# Fitting a nanobody to the helical face of an ESAT-6-like protein

The surface covered by this nanobody lies along the helices of an ESAT-6-like protein from Chloroflexota. It mixes greasy leucine and methionine side chains with small polar groups and the long, charged arms of lysine, arginine and glutamate.

Target sequence: MGAPKIQADYDSLDQIAANFSKESDQTKQLLQRVKSCVDQLRNGGWIGKGAESFYKEMEEVVNPAMQRMMSALAEASSATKRVAEALRKAEEEGCALFS

Starting nanobody: QVQLQESGGGLVAAGGSLRLSCAASGNNLQYFNVGWYRQAPGKERELVASITFLDDTYYADSVKGRFTISRDNAKNTVYLAMASLKPEDTAVYYCAAGFLSSSRKTLSNPKAWEYWGQGTQVTVSS

The two are predicted to dock like this:
Amino acid sequence: MGAPKIQADYDSLDQIAANFSKESDQTKQLLQRVKSCVDQLRNGGWIGKGAESFYKEMEEVVNPAMQRMMSALAEASSATKRVAEALRKAEEEGCALFS
Amino acid sequence: QVQLQESGGGLVAAGGSLRLSCAASGNNLQYFNVGWYRQAPGKERELVASITFLDDTYYADSVKGRFTISRDNAKNTVYLAMASLKPEDTAVYYCAAGFLSSSRKTLSNPKAWEYWGQGTQVTVSS
Repeated sequence: MGAPKIQADYDSLDQIAANFSKESDQTKQLLQRVKSCVDQLRNGGWIGKGAESFYKEMEEVVNPAMQRMMSALAEASSATKRVAEALRKAEEEGCALFS
Repeated sequence: QVQLQESGGGLVAAGGSLRLSCAASGNNLQYFNVGWYRQAPGKERELVASITFLDDTYYADSVKGRFTISRDNAKNTVYLAMASLKPEDTAVYYCAAGFLSSSRKTLSNPKAWEYWGQGTQVTVSS
């Protein structure tokens, strides 16, 4: 049946979109846990050139790169949903032609 | 890419309160560092408050204790609650967002921010 098959394709695309969003949210949660660990190091007095280099790497390189990755995963989720909507509209147009 | 729209500005008497909103579209603001800047006539833009994508906040000394920045991810919006307003708070307030270092130096540099709203006027009368 064409309609049940197309509906199953929408369900698969919806699941893929949800997976992208889930991976983005899990990455943010991971970074929040890492931040907690880094804060404990700072509060515990880890100092010196090695410590400052590590803090600088986290703030200036790692965090902005991870922001870009999380945003890209969210965009992939949105793009996948747009594909699913385009397929649904094509099915609706096909159905209207036969009415 | 993200589009930012500020709202909530207006005229208010000294001692009053306002809440500014920065609503985003085109992308999820929860992954961005977000800042509120203001520019009074004849002055340079200055950072008023910021919230990082990990929810760390910063406030300029001139507004600390009176202003509160917050994030509502469900509404894709960042707020600036302003209380105990003074005439010197009169300015155009801008929302900015970006993927940038969380250091005070970088957050205070207007050139580091990728996206800007168009601004909302806040006027505090004596």

All structures and binding effects described here were computed, and none was measured. Residues are numbered sequentially along each chain, without an antibody numbering scheme.

At the start, all three binding loops reached the target. CDR1 touched target residues including K28, M70 and S71, CDR2 lay over L31 and K35, and CDR3 met E60, Q67 and R68. A script chose the swaps, applying each trial to the best design so far, called the parent sequence.

## Trial 1: F32H and S102K

Binder F32 in CDR1 grazed the target's Q67 and S71, while S102 in CDR3 brushed target E59. Carrying both swaps, the complex was predicted to be less stable than with the parent sequence. The variant could not be placed reliably, and neither swap can be blamed individually.

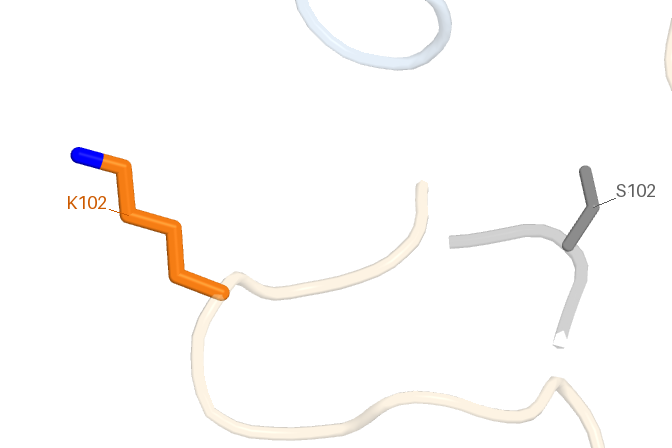
S102K is laid onto the earlier pose, with the old side chain gray, the new one orange and no target residue (blue in other close-ups) near enough to draw. Throughout, dashed lines are the polar contacts of just the one model drawn; the text follows the consensus of the predictions, so the two can differ.

## Trial 2: Y31F

Binder Y31 in CDR1 hydrogen-bonded to the target's S24 and D25, made a backbone hydrogen bond to Q67, and rested against M70 and A74. The Y31F variant was expected to bind far worse. No dependable pose emerged, but phenylalanine lacks tyrosine's hydroxyl, so losing the S24 and D25 bonds plausibly hurt in this background.

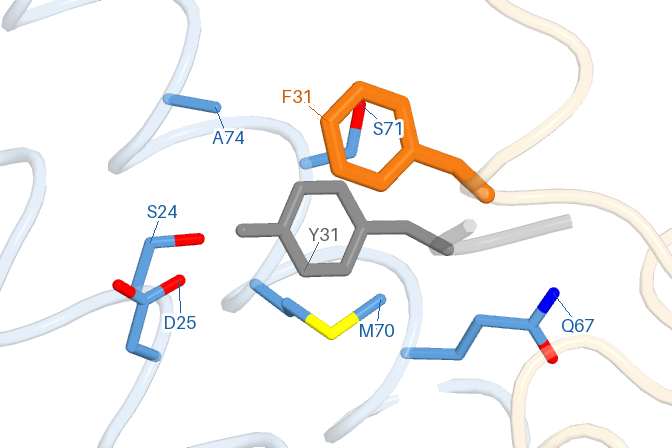
Y31F is shown with target S24, D25, Q67, M70, S71 and A74.

## Trial 3: F53V

The ring of binder F53 in CDR2 lay against the target's L31, N63, Q67 and M70. F53V was a predicted loss for binding. Its contacts were uncertain, though a short, branched valine probably cannot span the distance between target L31 and M70 as a ring can.

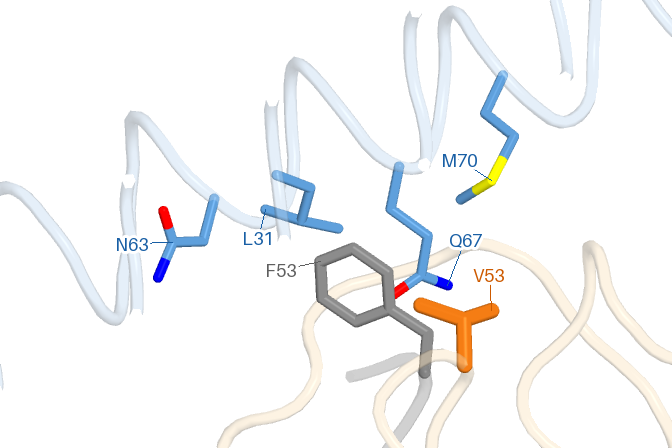
F53V is shown with target L31, N63, Q67 and M70.

## Trial 4: Y31F and L54F

This trial removed the binder's Y31 hydroxyl, partner to target S24 and D25, and enlarged L54 in CDR2, which touched target L31, Q32 and K35. The variant was a keeper, with better modelled binding, and became the parent sequence.

Binder F31 kept the backbone bond to target Q67 and sat against M70, S71 and A74. Binder F54 met target L31, K35 and N63. Since Y31F alone had fared far worse, the credit goes to L54F, whose broader ring may better cover the leucine and the lysine's hydrocarbon stem. A swap that is costly alone can evidently be carried when another position changes.

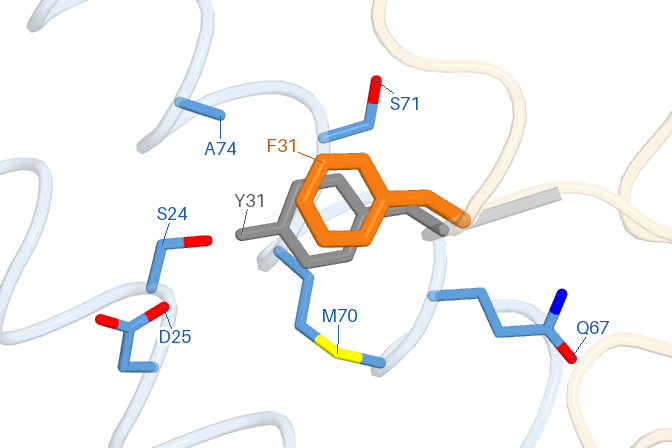
Y31F appears beside target S24, D25, Q67, M70, S71 and A74.

## Trial 5: S108A

Binder S108 in CDR3 had no lasting contact with the target. With S108A, the modelled complex appeared about as stable as before, and the parent sequence stayed unchanged. Alanine also made no regular contact, suggesting that the hydroxyl mattered little.

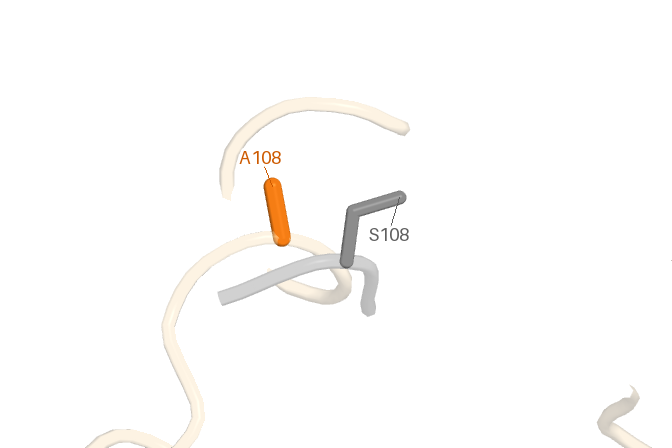
S108A is shown with no target residue close enough to draw.

## Trial 6: F54Q

Glutamine replaced the binder ring that covered target L31, K35 and N63. The F54Q variant was predicted to bind far worse, and it found no convincing placement. A flexible, polar amide is probably a poor cover for this largely nonpolar patch.

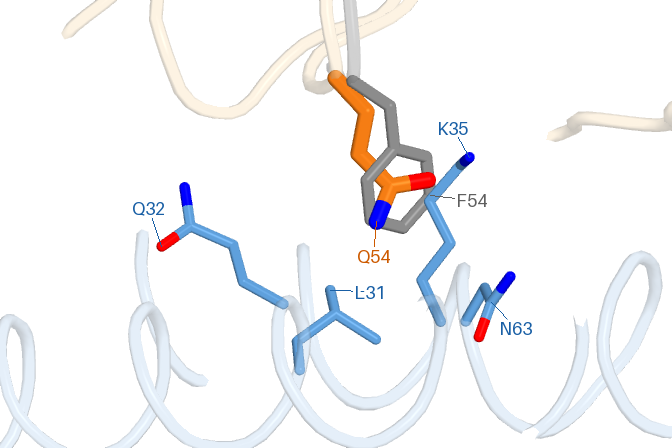
F54Q is laid onto the earlier pose beside target L31, Q32, K35 and N63.

## Trial 7: N27Y

Binder N27 in CDR1 formed a hydrogen bond with target S71. N27Y was a large computed loss for binding. The new geometry was unclear, but tyrosine carries its polar group much farther from the backbone and likely could not reproduce that short link.

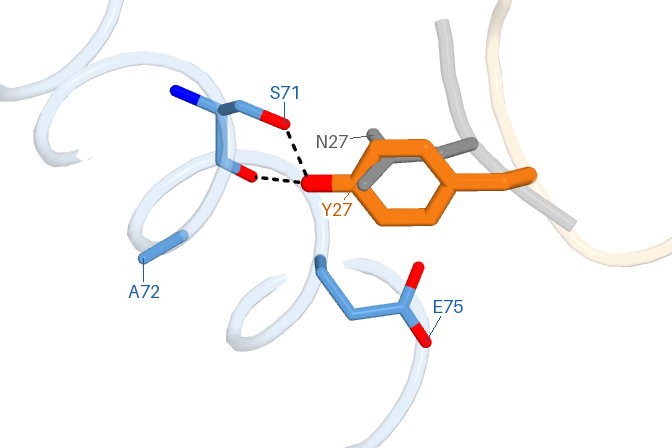
N27Y is shown with target S71, A72 and E75.

## Trial 8: G26M and F54L

Binder G26 in CDR1 only skimmed target E75, while F54 lay on target L31, K35 and N63. This variant was dropped, with far worse predicted binding and no trustworthy pose. It recreated the binder's F31 and L54 pairing from trial 2, which may be explanation enough. The methionine's own effect remains unknown.

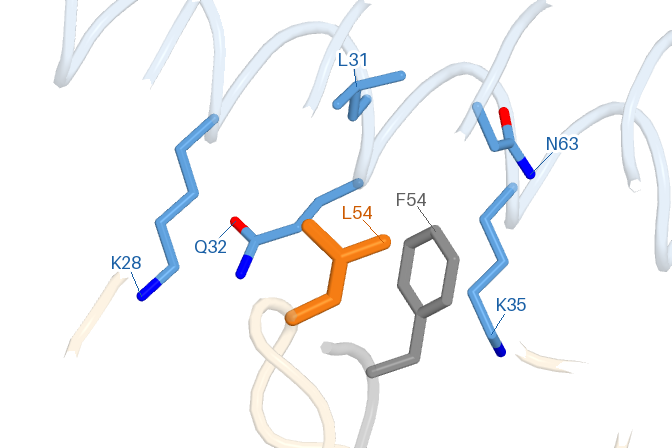
F54L is shown with target K28, L31, Q32, K35 and N63.

## Trial 9: N28T

Binder N28 in CDR1 made no consistent contact with the target. Carrying N28T, the complex was predicted to be more stable, and the swap joined the parent sequence.

Threonine just reached target A74, while binder F31 traded its contact with target A74 for one with K28. Threonine branches close to the backbone and may have adjusted the loop's shape, but these small contact changes do not clearly explain the gain.

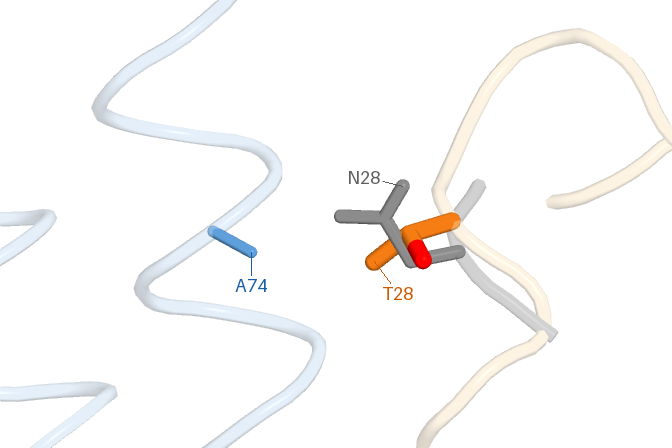
N28T is shown with target A74.

## Trial 10: L100P and S102N

In CDR3, binder L100 and S102 lightly touched target P64 and E59, respectively. The double variant was expected to bind far worse, and its position on the target was unresolved. Proline restricts the backbone and might have distorted the loop beside binder F99, although S102N could also have contributed.

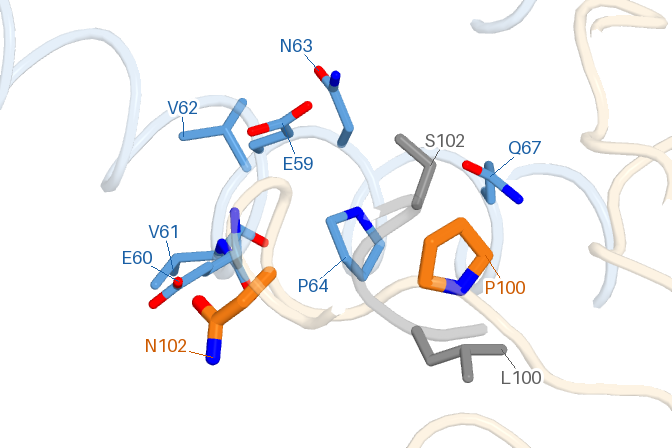
L100P and S102N are laid onto the earlier pose near target E59 through P64 and Q67.

## Trial 11: F31Y and F53V

Binder F31 contacted target K28, M70 and S71, with a backbone bond to Q67. Binder F53 leaned on target K28, L31, Q67 and M70. Together, the swaps were a large predicted loss.

Y31 regained hydrogen bonds to target S24 and D25 but lost the one to Q67, and V53 retained only target K28. Given trial 3, the valine is the likelier culprit, though the two effects were not separated here.

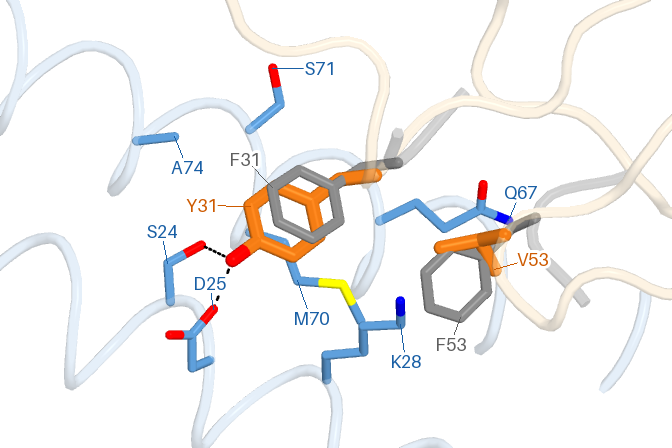
F31Y and F53V are shown with target S24, D25, K28, Q67, M70, S71 and A74.

## Trial 12: F54Q and F99D

In this parent sequence, binder F54 rested on target L31 and K35, and F99 in CDR3 lay across target Q67, R68 and S71. The variant was discarded, as its computed binding was far worse.

No reliable pose was available. Aspartate could in principle pair with target R68, but it offers little packing surface. F54Q had already been costly alone, so the share owed to F99D is unknown.

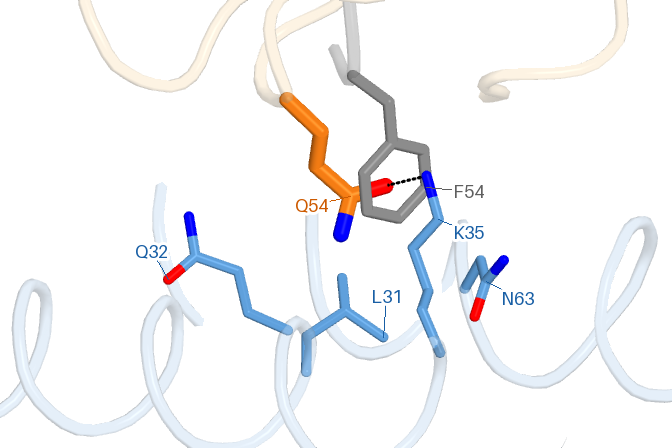
F54Q appears beside target L31, Q32, K35 and N63.

## Trial 13: F32S and F99W

Binder F32 sat at the fringe of target Q67 and S71, while F99 pressed against both and against target R68. With these swaps, the modelled complex appeared far less stable, and its contacts could not be assigned. Tryptophan may have been too bulky, or serine may have removed a ring that supported CDR1.

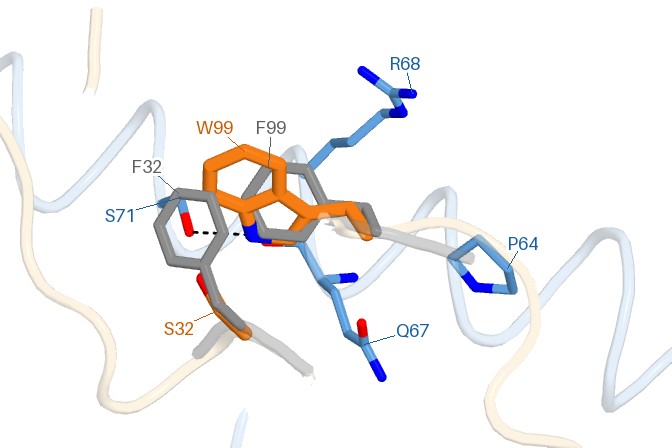
F99W and F32S are shown with target P64, Q67, R68 and S71.

## Trial 14: K105E

This swap reversed the charge of binder K105, a CDR3 residue with no persistent target contact. The K105E variant was predicted to bind better and became the parent sequence. Glutamate had no steady partner on the target either, so direct contacts do not explain the result. A change in the loop's preferred shape is one possibility.

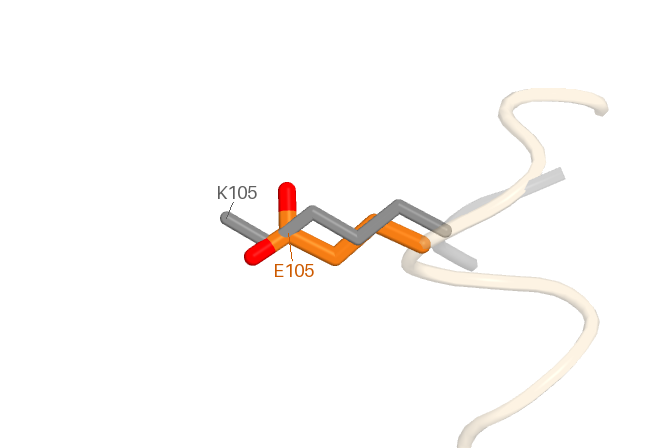
K105E is shown with no target residue near enough to draw.

## Trial 15: N27F and E114W

Binder N27 hydrogen-bonded to both the backbone and side chain of target S71, and E114 in CDR3 formed a salt bridge with target R68. The pair of swaps was a large loss for predicted binding.

F27 had no steady contact, and W114 lay against target R68 without the charge pairing. Hydrogen bonds from binder S102 and S103 to target E59 also disappeared. Added bulk apparently could not replace matched polar interactions, though either swap could have dominated.

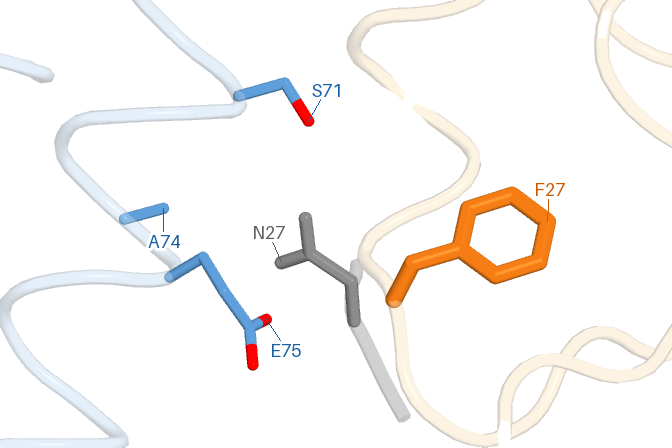
N27F is shown with target S71, A74 and E75.

## Trial 16: F31T

Binder F31 nestled against target K28, M70 and S71 and held its backbone bond to Q67. The F31T variant was dropped, with far worse modelled binding.

Threonine still touched target M70 and S71 but lost K28 and the Q67 bond. Binder Q30 and F53 also lost their contacts with target K28. The ring therefore seems to have helped organize neighboring contacts as well as making its own.

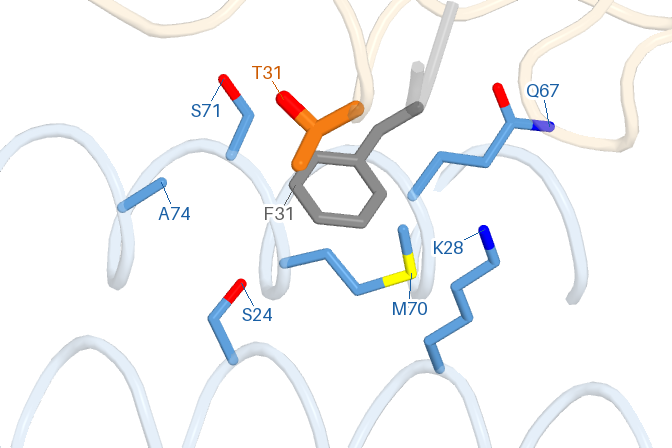
F31T is shown with target S24, K28, Q67, M70, S71 and A74.

## The resulting design: N28T, Y31F, L54F and K105E

The best design was the parent sequence established in trial 14. Its predicted binding was far better than the starting nanobody's, although confidence in the modelled interface was only moderate.

Final sequence: QVQLQESGGGLVAAGGSLRLSCAASGNTLQFFNVGWYRQAPGKERELVASITFFDDTYYADSVKGRFTISRDNAKNTVYLAMASLKPEDTAVYYCAAGFLSSSRETLSNPKAWEYWGQGTQVTVSS

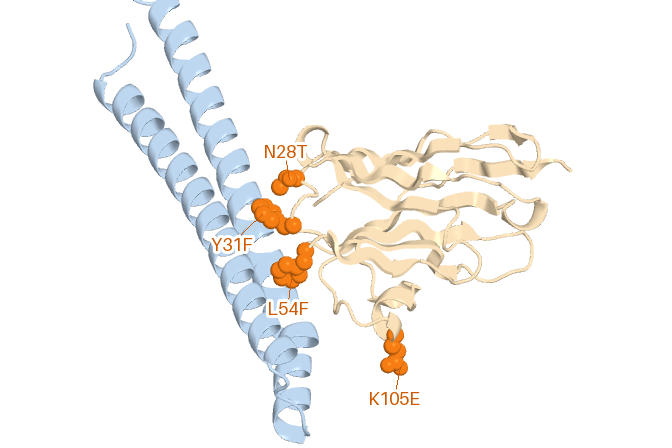
The whole complex shows the target in pale blue and the binder in pale orange, with side chains changed from the start as orange spheres.

## What this target wants from a binder

The predictions favor an aromatic core. Binder F31 and F53 shared target K28 and M70, F54 covered target L31 and K35, and F99 lay across target Q67, R68 and S71. The evidence was clearest at binder position 54, where phenylalanine beat leucine and glutamine. Position 31 favored a ring over threonine, but phenylalanine was never shown to beat tyrosine and did well only alongside F54.

Around that core, the models favor matched polar partners: binder N27 with target S71, Q30 with target K28, N33 with target Q67, S102 and S103 with target E59, and E114 with target R68. Of these, only N27 was swapped alone. Binder T28 and E105 were also favored despite little or no direct contact.

The predictions argue against shrinking the binder's rings at positions 31, 53 and 54, or putting a ring at 27. More tentatively, because those swaps came in pairs, they discourage replacing binder F32, F99 or E114, or placing proline at position 100.